# Fitting a nanobody to an RNA polymerase alpha domain protein

How can a binder cover a greasy patch that is threaded with exposed backbone and bordered by charges of both signs? Burying nonpolar surface helps, but any polar group buried with it needs a partner to replace the water it loses. That is the problem posed by the target, an RNA polymerase alpha subunit C-terminal domain-containing protein from Pedobacter frigiditerrae.

Target sequence: MEDYLIEDIKEFQVRTKNSLIMIGITHISNLACLSPRDLRFIYGIGKKGRKTILEFCLKNGIQLSEKDYYLDV

Starting nanobody: QVQLQESGGGLVQAGGSLRLSCAASGSISYYFLWTWYRQAPGKQREWVATMFPRGRKMYASSVEGRFTLSRDNAKNTVYLQMNSLKPEDTAVYYCNLNPFGSQYWGQGTQVTVSS

Predicted starting complex, target first:
Amino acid sequence: MEDYLIEDIKEFQVRTKNSLIMIGITHISNLACLSPRDLRFIYGIGKKGRKTILEFCLKNGIQLSEKDYYLDV
Amino acid sequence: QVQLQESGGGLVQAGGSLRLSCAASGSISYYFLWTWYRQAPGKQREWVATMFPRGRKMYASSVEGRFTLSRDNAKNTVYLQMNSLKPEDTAVYYCNLNPFGSQYWGQGTQVTVSS
Repeated sequence: MEDYLIEDIKEFQVRTKNSLIMIGITHISNLACLSPRDLRFIYGIGKKGRKTILEFCLKNGIQLSEKDYYLDV
Repeated sequence: QVQLQESGGGLVQAGGSLRLSCAASGSISYYFLWTWYRQAPGKQREWVATMFPRGRKMYASSVEGRFTLSRDNAKNTVYLQMNSLKPEDTAVYYCNLNPFGSQYWGQGTQVTVSS
């Protein structure tokens, strides 16, 4: 699977694309840096945007981070 | 409401180091995204680094390996340690707190790297 730009993903609304890019998620491989929980904290991404991202990842075999821990240094 | 204050900027020689701080006051959650941006004169603001709520960190390729994010939860403060600075790192650095449904910005801190 090529590491396509988020900007080029047809399934994503423009608002969803811009919100991901704004925090450094510019390529589909960067989605693996997110946990499903992280999606709730991205400004500009609502319930529909989160669902679209999760479905895209499932369809394309992109595994989101399962780590959901409280602290990091 | 959340207020952000950046600090730690200044003038430094190429190869030197600076540590930027972004302190938040007001009501914040442990699940905020912390993001650094920078803007050089006449250029668009560019993304530098993101700390996700659970601690994963991402960096722009231009700074990866040189810049490091860290956090002090007791002080509600995120730090950007900048090492091996280059003249092209010269910019005003902004921190952004990207909570659910809103964004908060600081006023910026100037970083100037001389050759």

All structures here are predicted, and the binding changes come from computation, not measurement. Residues are numbered sequentially along each chain, without an antibody numbering scheme.

At the start, the nanobody's framework and its three binding loops (CDR1 to CDR3) gather around target Met22, Ile23 and Phe41 to Tyr43. Each candidate makes substitutions in the binder and is compared with the running best, which changes only when a candidate beats it.

## The central patch and its flanks

Candidate 1. Do Leu33 to Arg and Arg56 to Thr do anything to binding at all? Leu33 rests on target Ile23, Phe41 and Ile42, while Arg56 lies against target Cys33 and hydrogen-bonds to its backbone.

Prediction: Yes, they weaken it greatly. No reliable pose emerges. A charge pushed into a nonpolar patch is a plausible cause, though either substitution could be responsible.

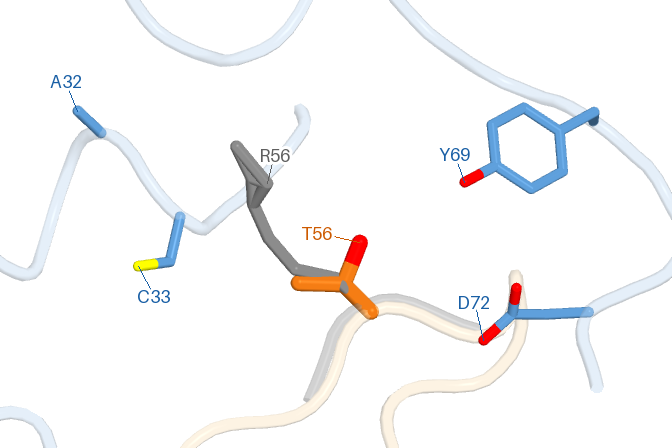
Arg56 to Thr, overlaid on the earlier pose near target Cys33 and Tyr69, with the old side chain gray, the new one orange and target residues blue. Here and below, any dashes link polar atoms that lie close in one sampled model; some don't hold up in repeat predictions, and the text doesn't count them.

Candidate 2. True or false: relative to the running best, Tyr30 to Trp would favor binding. Tyr30 has no stable contact with the target.

Prediction: False; it would disfavor binding. The pose is uncertain, and no lost contact at this position explains the decline.

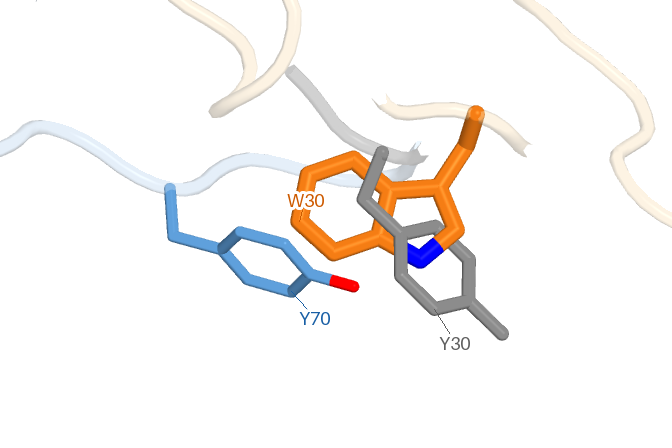
Tyr30 to Trp, shown with target Tyr70.

Candidate 3. Would Leu33 to Gly and Asn98 to Thr hurt how this binder sticks? Leu33 covers the nonpolar patch, and Asn98 leans on target Tyr43.

Prediction: Yes, they should hurt. The binder again has no dependable placement. Glycine may leave a hollow and loosen the loop, but its effect cannot be separated from threonine's.

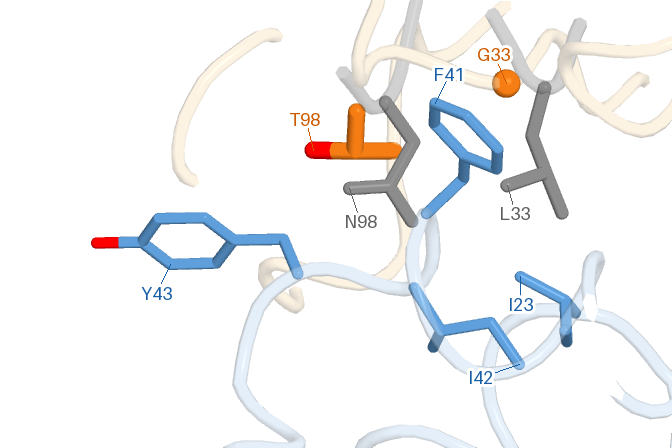
Leu33 to Gly and Asn98 to Thr, with target Ile23, Phe41, Ile42 and Tyr43.

Candidate 4. Do Arg56 to Lys and Lys57 to Phe affect binding at all? Arg56 meets target Cys33, whereas Lys57 has no regular partner.

Prediction: Not really, the pair is neutral. Lys56 stays against target Cys33 without the hydrogen bond, and Phe57 finds no lasting contact. That bond appears dispensable.

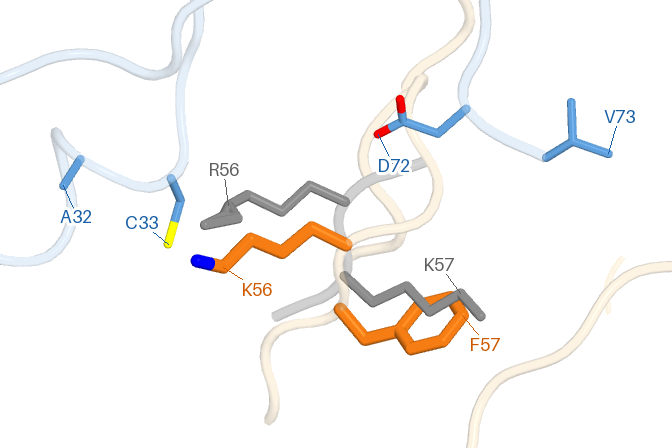
Arg56 to Lys and Lys57 to Phe, near target Ala32, Cys33, Asp72 and Val73.

## The CDR2 turn and neighboring CDR1

Candidate 5. True or false: Arg54 to Ser would favor binding. Arg54 forms a salt bridge with target Asp68, hydrogen-bonds to the backbone of target Tyr69 and lies on that residue and Tyr70. It also sits close to target Arg37.

Prediction: True, and this becomes the running best. Ser54 only grazes target Asp38 and Lys67 to Tyr69, while binder Arg56 trades its hydrogen bond to target Cys33 for contact with target Ser65. Relief from repulsion between the two arginines may outweigh the lost salt bridge.

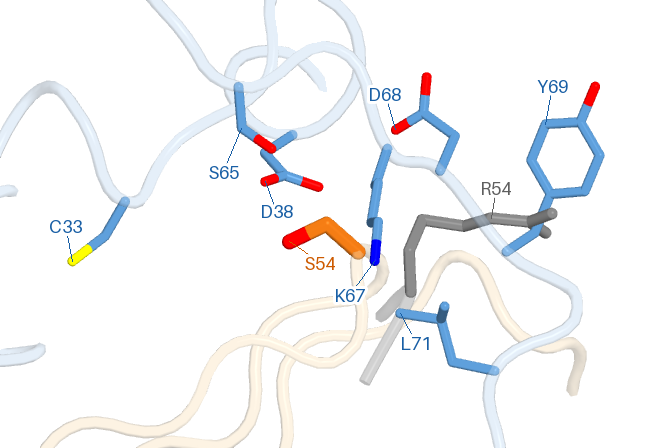
Arg54 to Ser, with target Asp38, Lys67, Asp68 and Tyr69.

Candidate 6. Would Ser54 to Ala and Arg56 to Leu hurt binding? Ser54 makes only light contacts; Arg56 touches target Cys33 and hydrogen-bonds to target Ser65.

Prediction: Yes, badly. Ala54 skims target Asp38, Leu56 retains only target Cys33, and binder Met58 loses that cysteine. Removing two polar groups together may suit this polar rim poorly.

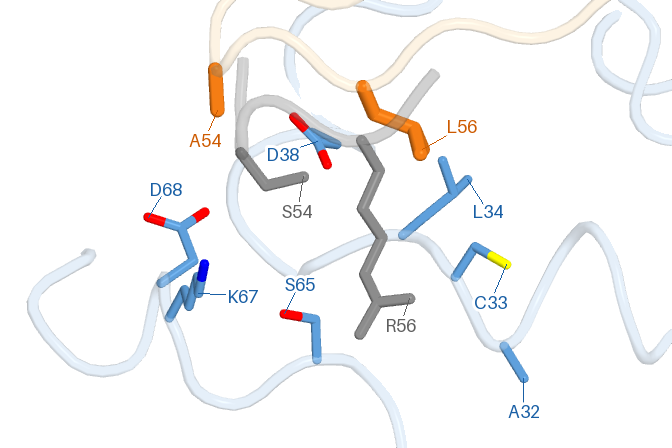
Ser54 to Ala and Arg56 to Leu, with target Cys33, Asp38 and Ser65.

Candidate 7. Do Tyr31 to Leu and Ser54 to Tyr change binding? Tyr31 hydrogen-bonds to target Arg37 and rests on it and Phe41; Ser54 brushes the rim.

Prediction: Not really. The pose shifts, with Leu31 keeping target Phe41 and forming a backbone hydrogen bond to target Tyr43. Tyr54 settles on target Phe41 and Tyr70, so bulk can apparently be accommodated there, with gains and losses balancing.

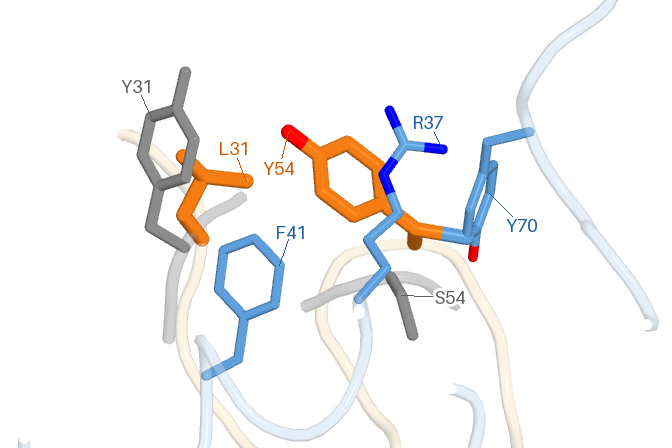
Tyr31 to Leu and Ser54 to Tyr near target Arg37, Phe41 and Tyr70, with the old binder overlaid on the new pose.

Candidate 8. True or false: Tyr30 to Asp with Ser54 to Lys would favor binding. Tyr30 lacks a steady partner, and Ser54 sits loosely by target Asp38 and Asp68.

Prediction: False; they would disfavor it. Asp30 finds no partner either, and Lys54 just reaches target Asp68. Restoring positive charge at 54 may contribute to the decline.

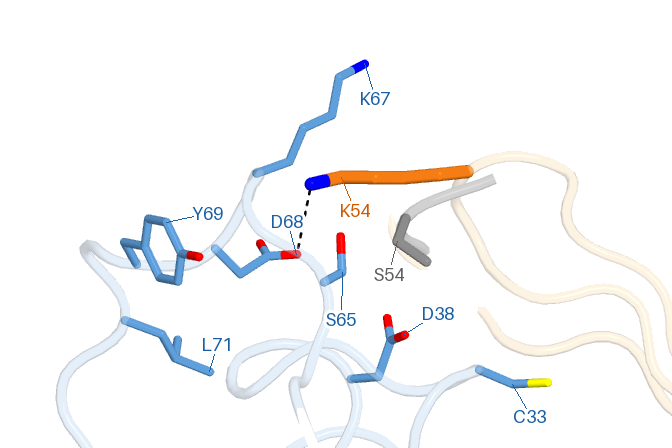
Ser54 to Lys, with target Asp38, Lys67 and Asp68.

Candidate 9. Would Leu33 to Phe hurt binding? Leu33 sits on target Ile23, Phe41 and Ile42.

Prediction: No, likely no real effect. The ring keeps those partners and adds target Asp38, but binder Trp47 loses its hydrogen bond to the target Ile23 backbone. The extra coverage may be offset by that disturbance.

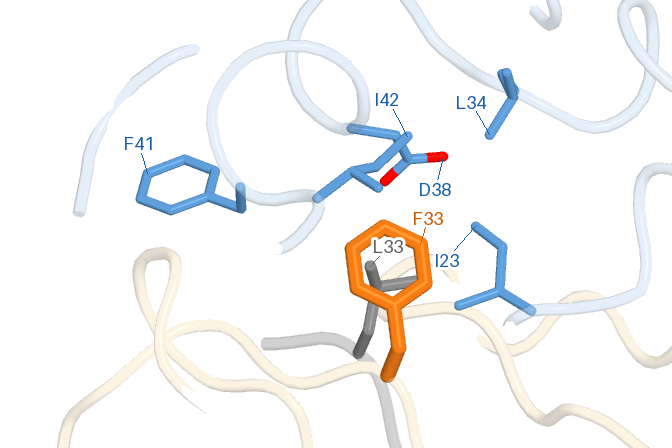
Leu33 to Phe, with target Ile23, Asp38, Phe41 and Ile42.

Candidate 10. Does Phe52 to Met do anything to binding? Phe52 nestles among target Ile23, Ile25, Leu34 and Asp38.

Prediction: Not really, it is neutral. Met52 keeps all but target Ile23, against which binder Thr50 now packs. A flexible nonpolar chain seems able to stand in for the ring.

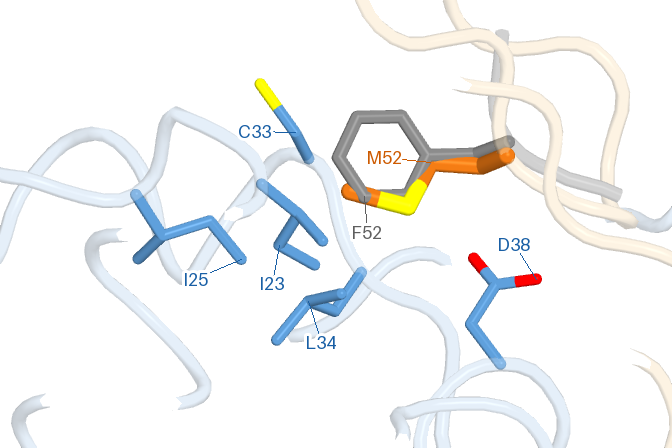
Phe52 to Met, with target Ile23, Ile25, Leu34 and Asp38.

Candidate 11. True or false: Ser54 to Asp with Pro99 to Thr would favor binding. Ser54 grazes the rim, and Pro99 lightly touches target Phe41.

Prediction: False; binding would suffer. Asp54 only skims target Cys33, Ser65 and Lys67, Thr99 stays marginal, and binder Trp47 loses its hydrogen bond to target Ile23. A negative charge near target Asp38 and Asp68 could be costly, as could losing proline's rigidity.

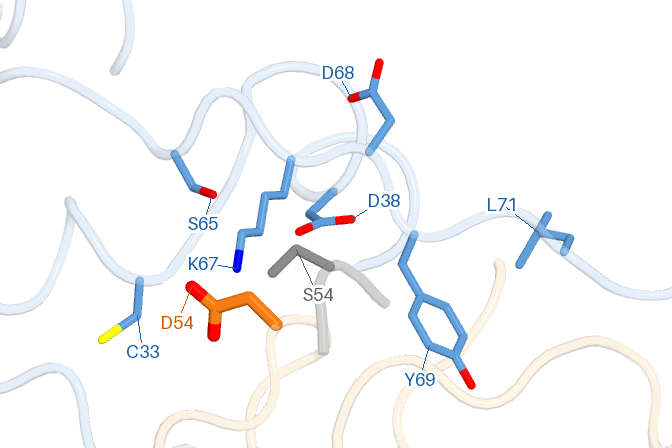
Ser54 to Asp, with target Asp38, Ser65, Lys67 and Asp68.

Candidate 12. Would Tyr31 to Leu alone hurt binding? Tyr31 contacts target Phe41 and hydrogen-bonds to target Arg37.

Prediction: No, little should change. Leu31 gives up the arginine and lies on target Phe41 and Tyr70, suggesting that nonpolar contact is enough here.

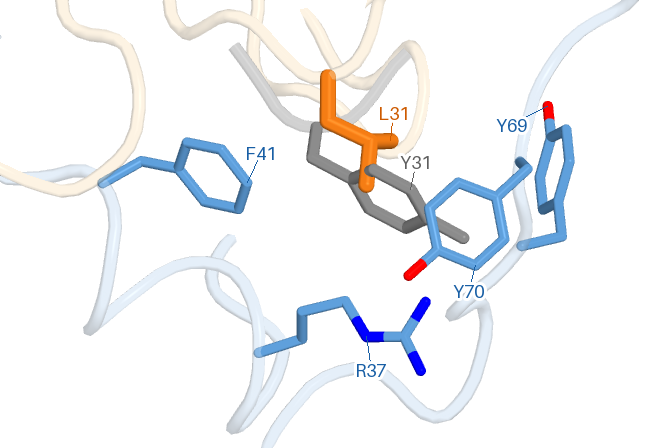
Tyr31 to Leu, with target Arg37, Phe41 and Tyr70.

## Across the three loops

Candidate 13. Do Thr50 to Val and Gln103 to Leu alter binding? Thr50 hydrogen-bonds to the target Ile23 backbone, and Gln103 rests on target Tyr43.

Prediction: Not appreciably. Val50 cannot make that bond, while Leu103 keeps the tyrosine. The pose shifts and binder Arg56 gains a salt bridge with target Asp38, which may compensate.

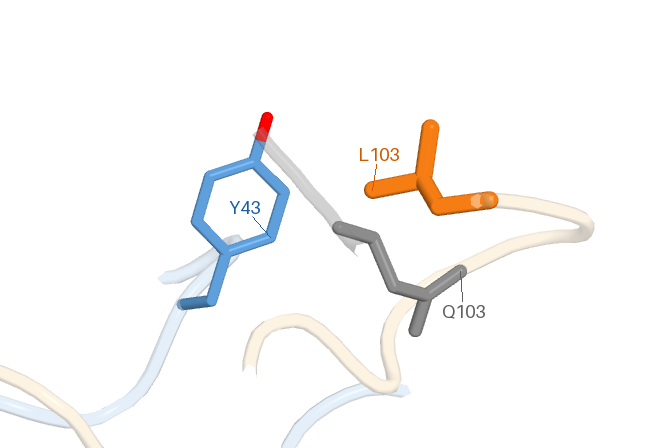
Gln103 to Leu beside target Tyr43, with the old binder overlaid on the new pose.

Candidate 14. True or false: Ser54 to Lys with Gly55 to Leu would favor binding. Ser54 touches the rim lightly, and Gly55 has no consistent contact.

Prediction: False; they would weaken it. Lys54 forms a salt bridge with target Asp68, but Leu55 finds no partner and binder Arg56 loses its hydrogen bond to target Ser65. The charge may be unwelcome, or replacing glycine may strain the turn.

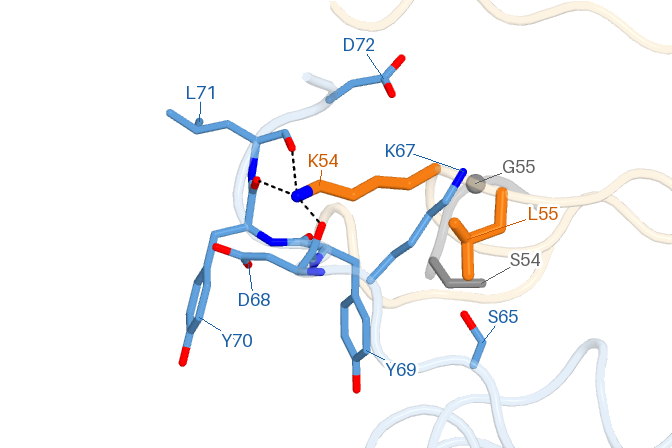
Ser54 to Lys and Gly55 to Leu, with target Ser65, Asp68 and Tyr69.

Candidate 15. Would Arg56 to Ala and Asn98 to Gln hurt binding? Arg56 contacts target Cys33 and Ser65, hydrogen-bonding to the serine; Asn98 leans on target Tyr43.

Prediction: No, they should actually help, and both enter the running best. Ala56 hardly reaches target Cys33. Gln98, one carbon longer than asparagine, keeps its contact with target Tyr43 and adds a hydrogen bond to its backbone. That reach is a plausible benefit, though neither substitution is tested alone.

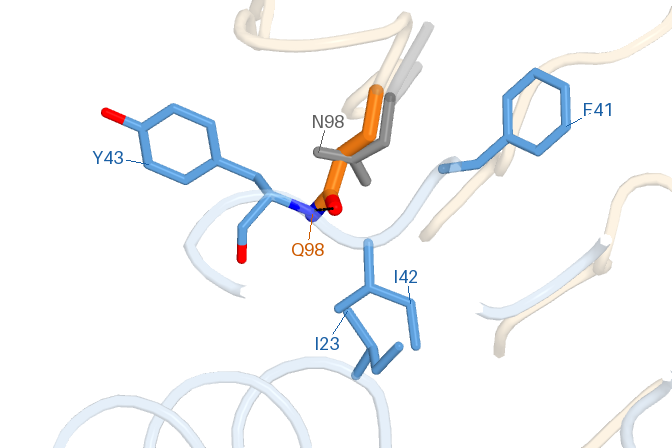
Asn98 to Gln, with target Phe41, Ile42 and Tyr43.

Candidate 16. Do Leu33 to Thr and Met58 to Ile do anything to binding? Leu33 now rests on target Ile23 and Ile42, and Met58 on target Ile25 and Asn30.

Prediction: Yes, they strengthen it greatly, giving a new running best. Thr33 lies against target Phe41 and hydrogen-bonds to its backbone, while Ile58 covers target Gly24 and Ile25. Binder Phe52 gains target Ile42, and binder Tyr31 gains target Tyr69 and Tyr70. Together, the two compact, branched side chains may allow a closer fit.

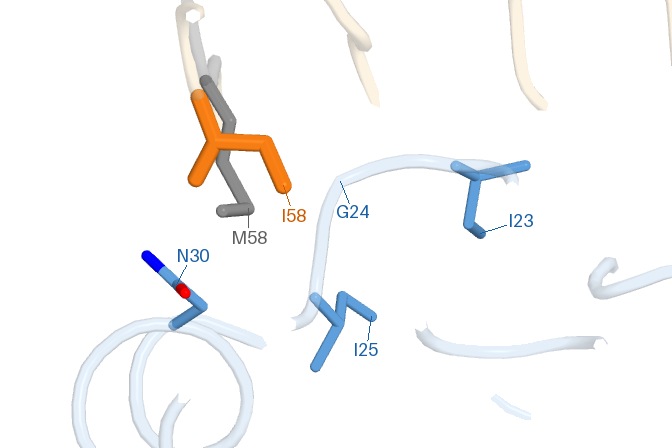
Met58 to Ile, with target Gly24, Ile25 and Asn30.

Candidate 17. True or false: Ser54 to Arg would favor binding. Ser54 now hydrogen-bonds to target Asp38 through both its side chain and its backbone.

Prediction: False; it would disfavor binding. Arg54 makes hydrogen bonds to the backbone of target Glu66, Tyr69 and Tyr70, but those to Asp38 disappear, and binder Tyr31 loses both target tyrosines. The new bonds apparently cannot repay those losses.

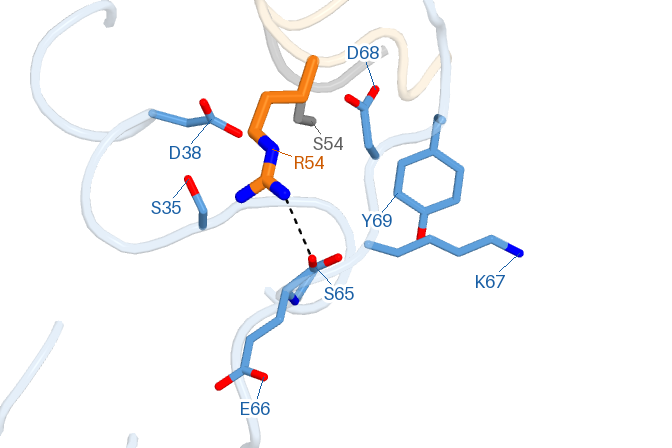
Ser54 to Arg, with target Asp38, Glu66 and Tyr69.

Candidate 18. Would Tyr30 to Met and Phe52 to Tyr hurt binding? Tyr30 still has no steady partner; Phe52 sits among target Ile23, Ile25, Leu34, Asp38 and Ile42.

Prediction: Yes, severely. Met30 makes no lasting contact. Tyr52 hydrogen-bonds to the target Ile23 backbone but loses target Ile42. Burying a hydroxyl in this mostly nonpolar pocket may cost more than the bond returns, although Met30 could share the blame.

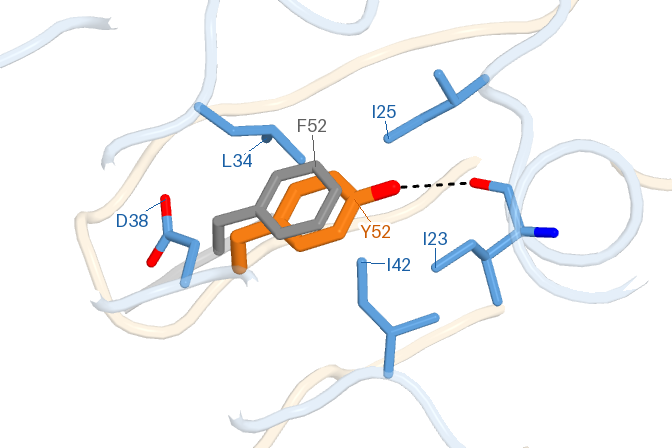
Phe52 to Tyr, with target Ile23, Ile25, Leu34, Asp38 and Ile42.

Candidate 19. Do Tyr30 to Leu and Phe100 to Glu matter for binding? Tyr30 has no regular contact, and Phe100 lies on target Arg40 and Phe41.

Prediction: Not really, the pair is neutral. Leu30 reaches target Leu71, and Glu100 keeps both of phenylalanine's partners without forming a salt bridge. Position 100 seems not to require a ring.

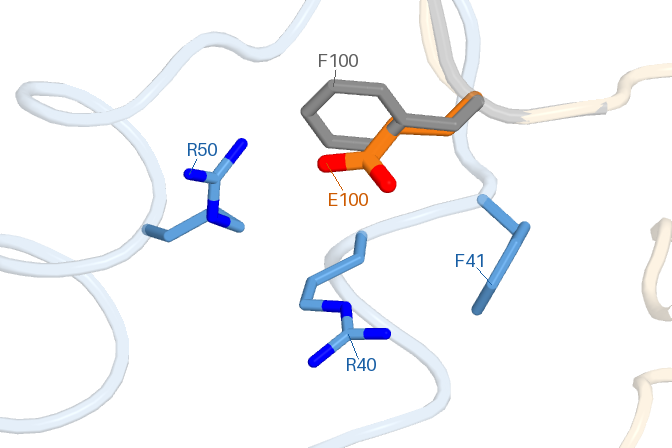
Phe100 to Glu, with target Arg40, Phe41 and Arg50.

## The whole interface

The best design overall is candidate 16, which carries Leu33 to Thr, Arg54 to Ser, Arg56 to Ala, Met58 to Ile and Asn98 to Gln. It is predicted to bind far better than the start, with a confidently modelled interface.

Final nanobody: QVQLQESGGGLVQAGGSLRLSCAASGSISYYFTWTWYRQAPGKQREWVATMFPSGAKIYASSVEGRFTLSRDNAKNTVYLQMNSLKPEDTAVYYCNLQPFGSQYWGQGTQVTVSS

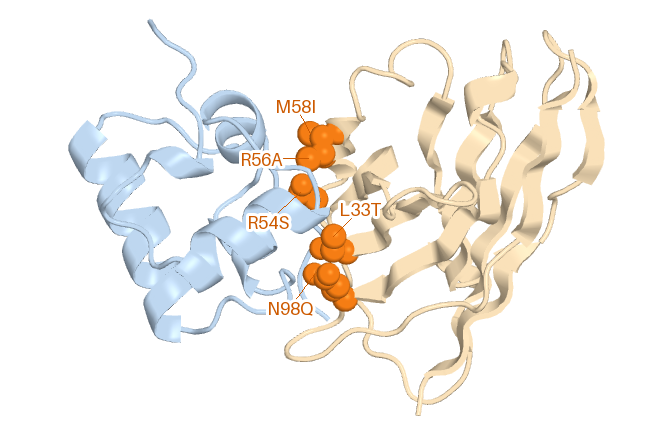
The final complex, with the target pale blue, the binder pale orange and side chains that differ from the start as orange spheres.

The predictions favor nonpolar packing combined with hydrogen bonds to the target's exposed backbone. Binder Tyr37, Trp47 and Thr50 supply such bonds at target Met22 and Ile23. Thr33 and Gln98 add them at target Phe41 and Tyr43, although each arrives with a second substitution, Ile58 and Ala56 respectively, that shares the credit.

Binder position 52 suits a nonpolar side chain, Phe or Met, and Ile58 extends that cover over target Gly24 and Ile25. Position 31 accepts Tyr or Leu against target Phe41. At 54, the predictions favor a small, uncharged serine able to bond with target Asp38. Positions 100 and 103 look more forgiving.

The clearest things to avoid are Arg at 54 and Trp at 30, each unfavorable on its own. Paired substitutions also cast suspicion on Lys or Asp at 54, Arg or Gly at 33, Tyr at 52, and Ala54 combined with Leu56. On this target, an added salt bridge or hydrogen bond does not by itself secure a predicted gain, so check what the surrounding residues give up for it.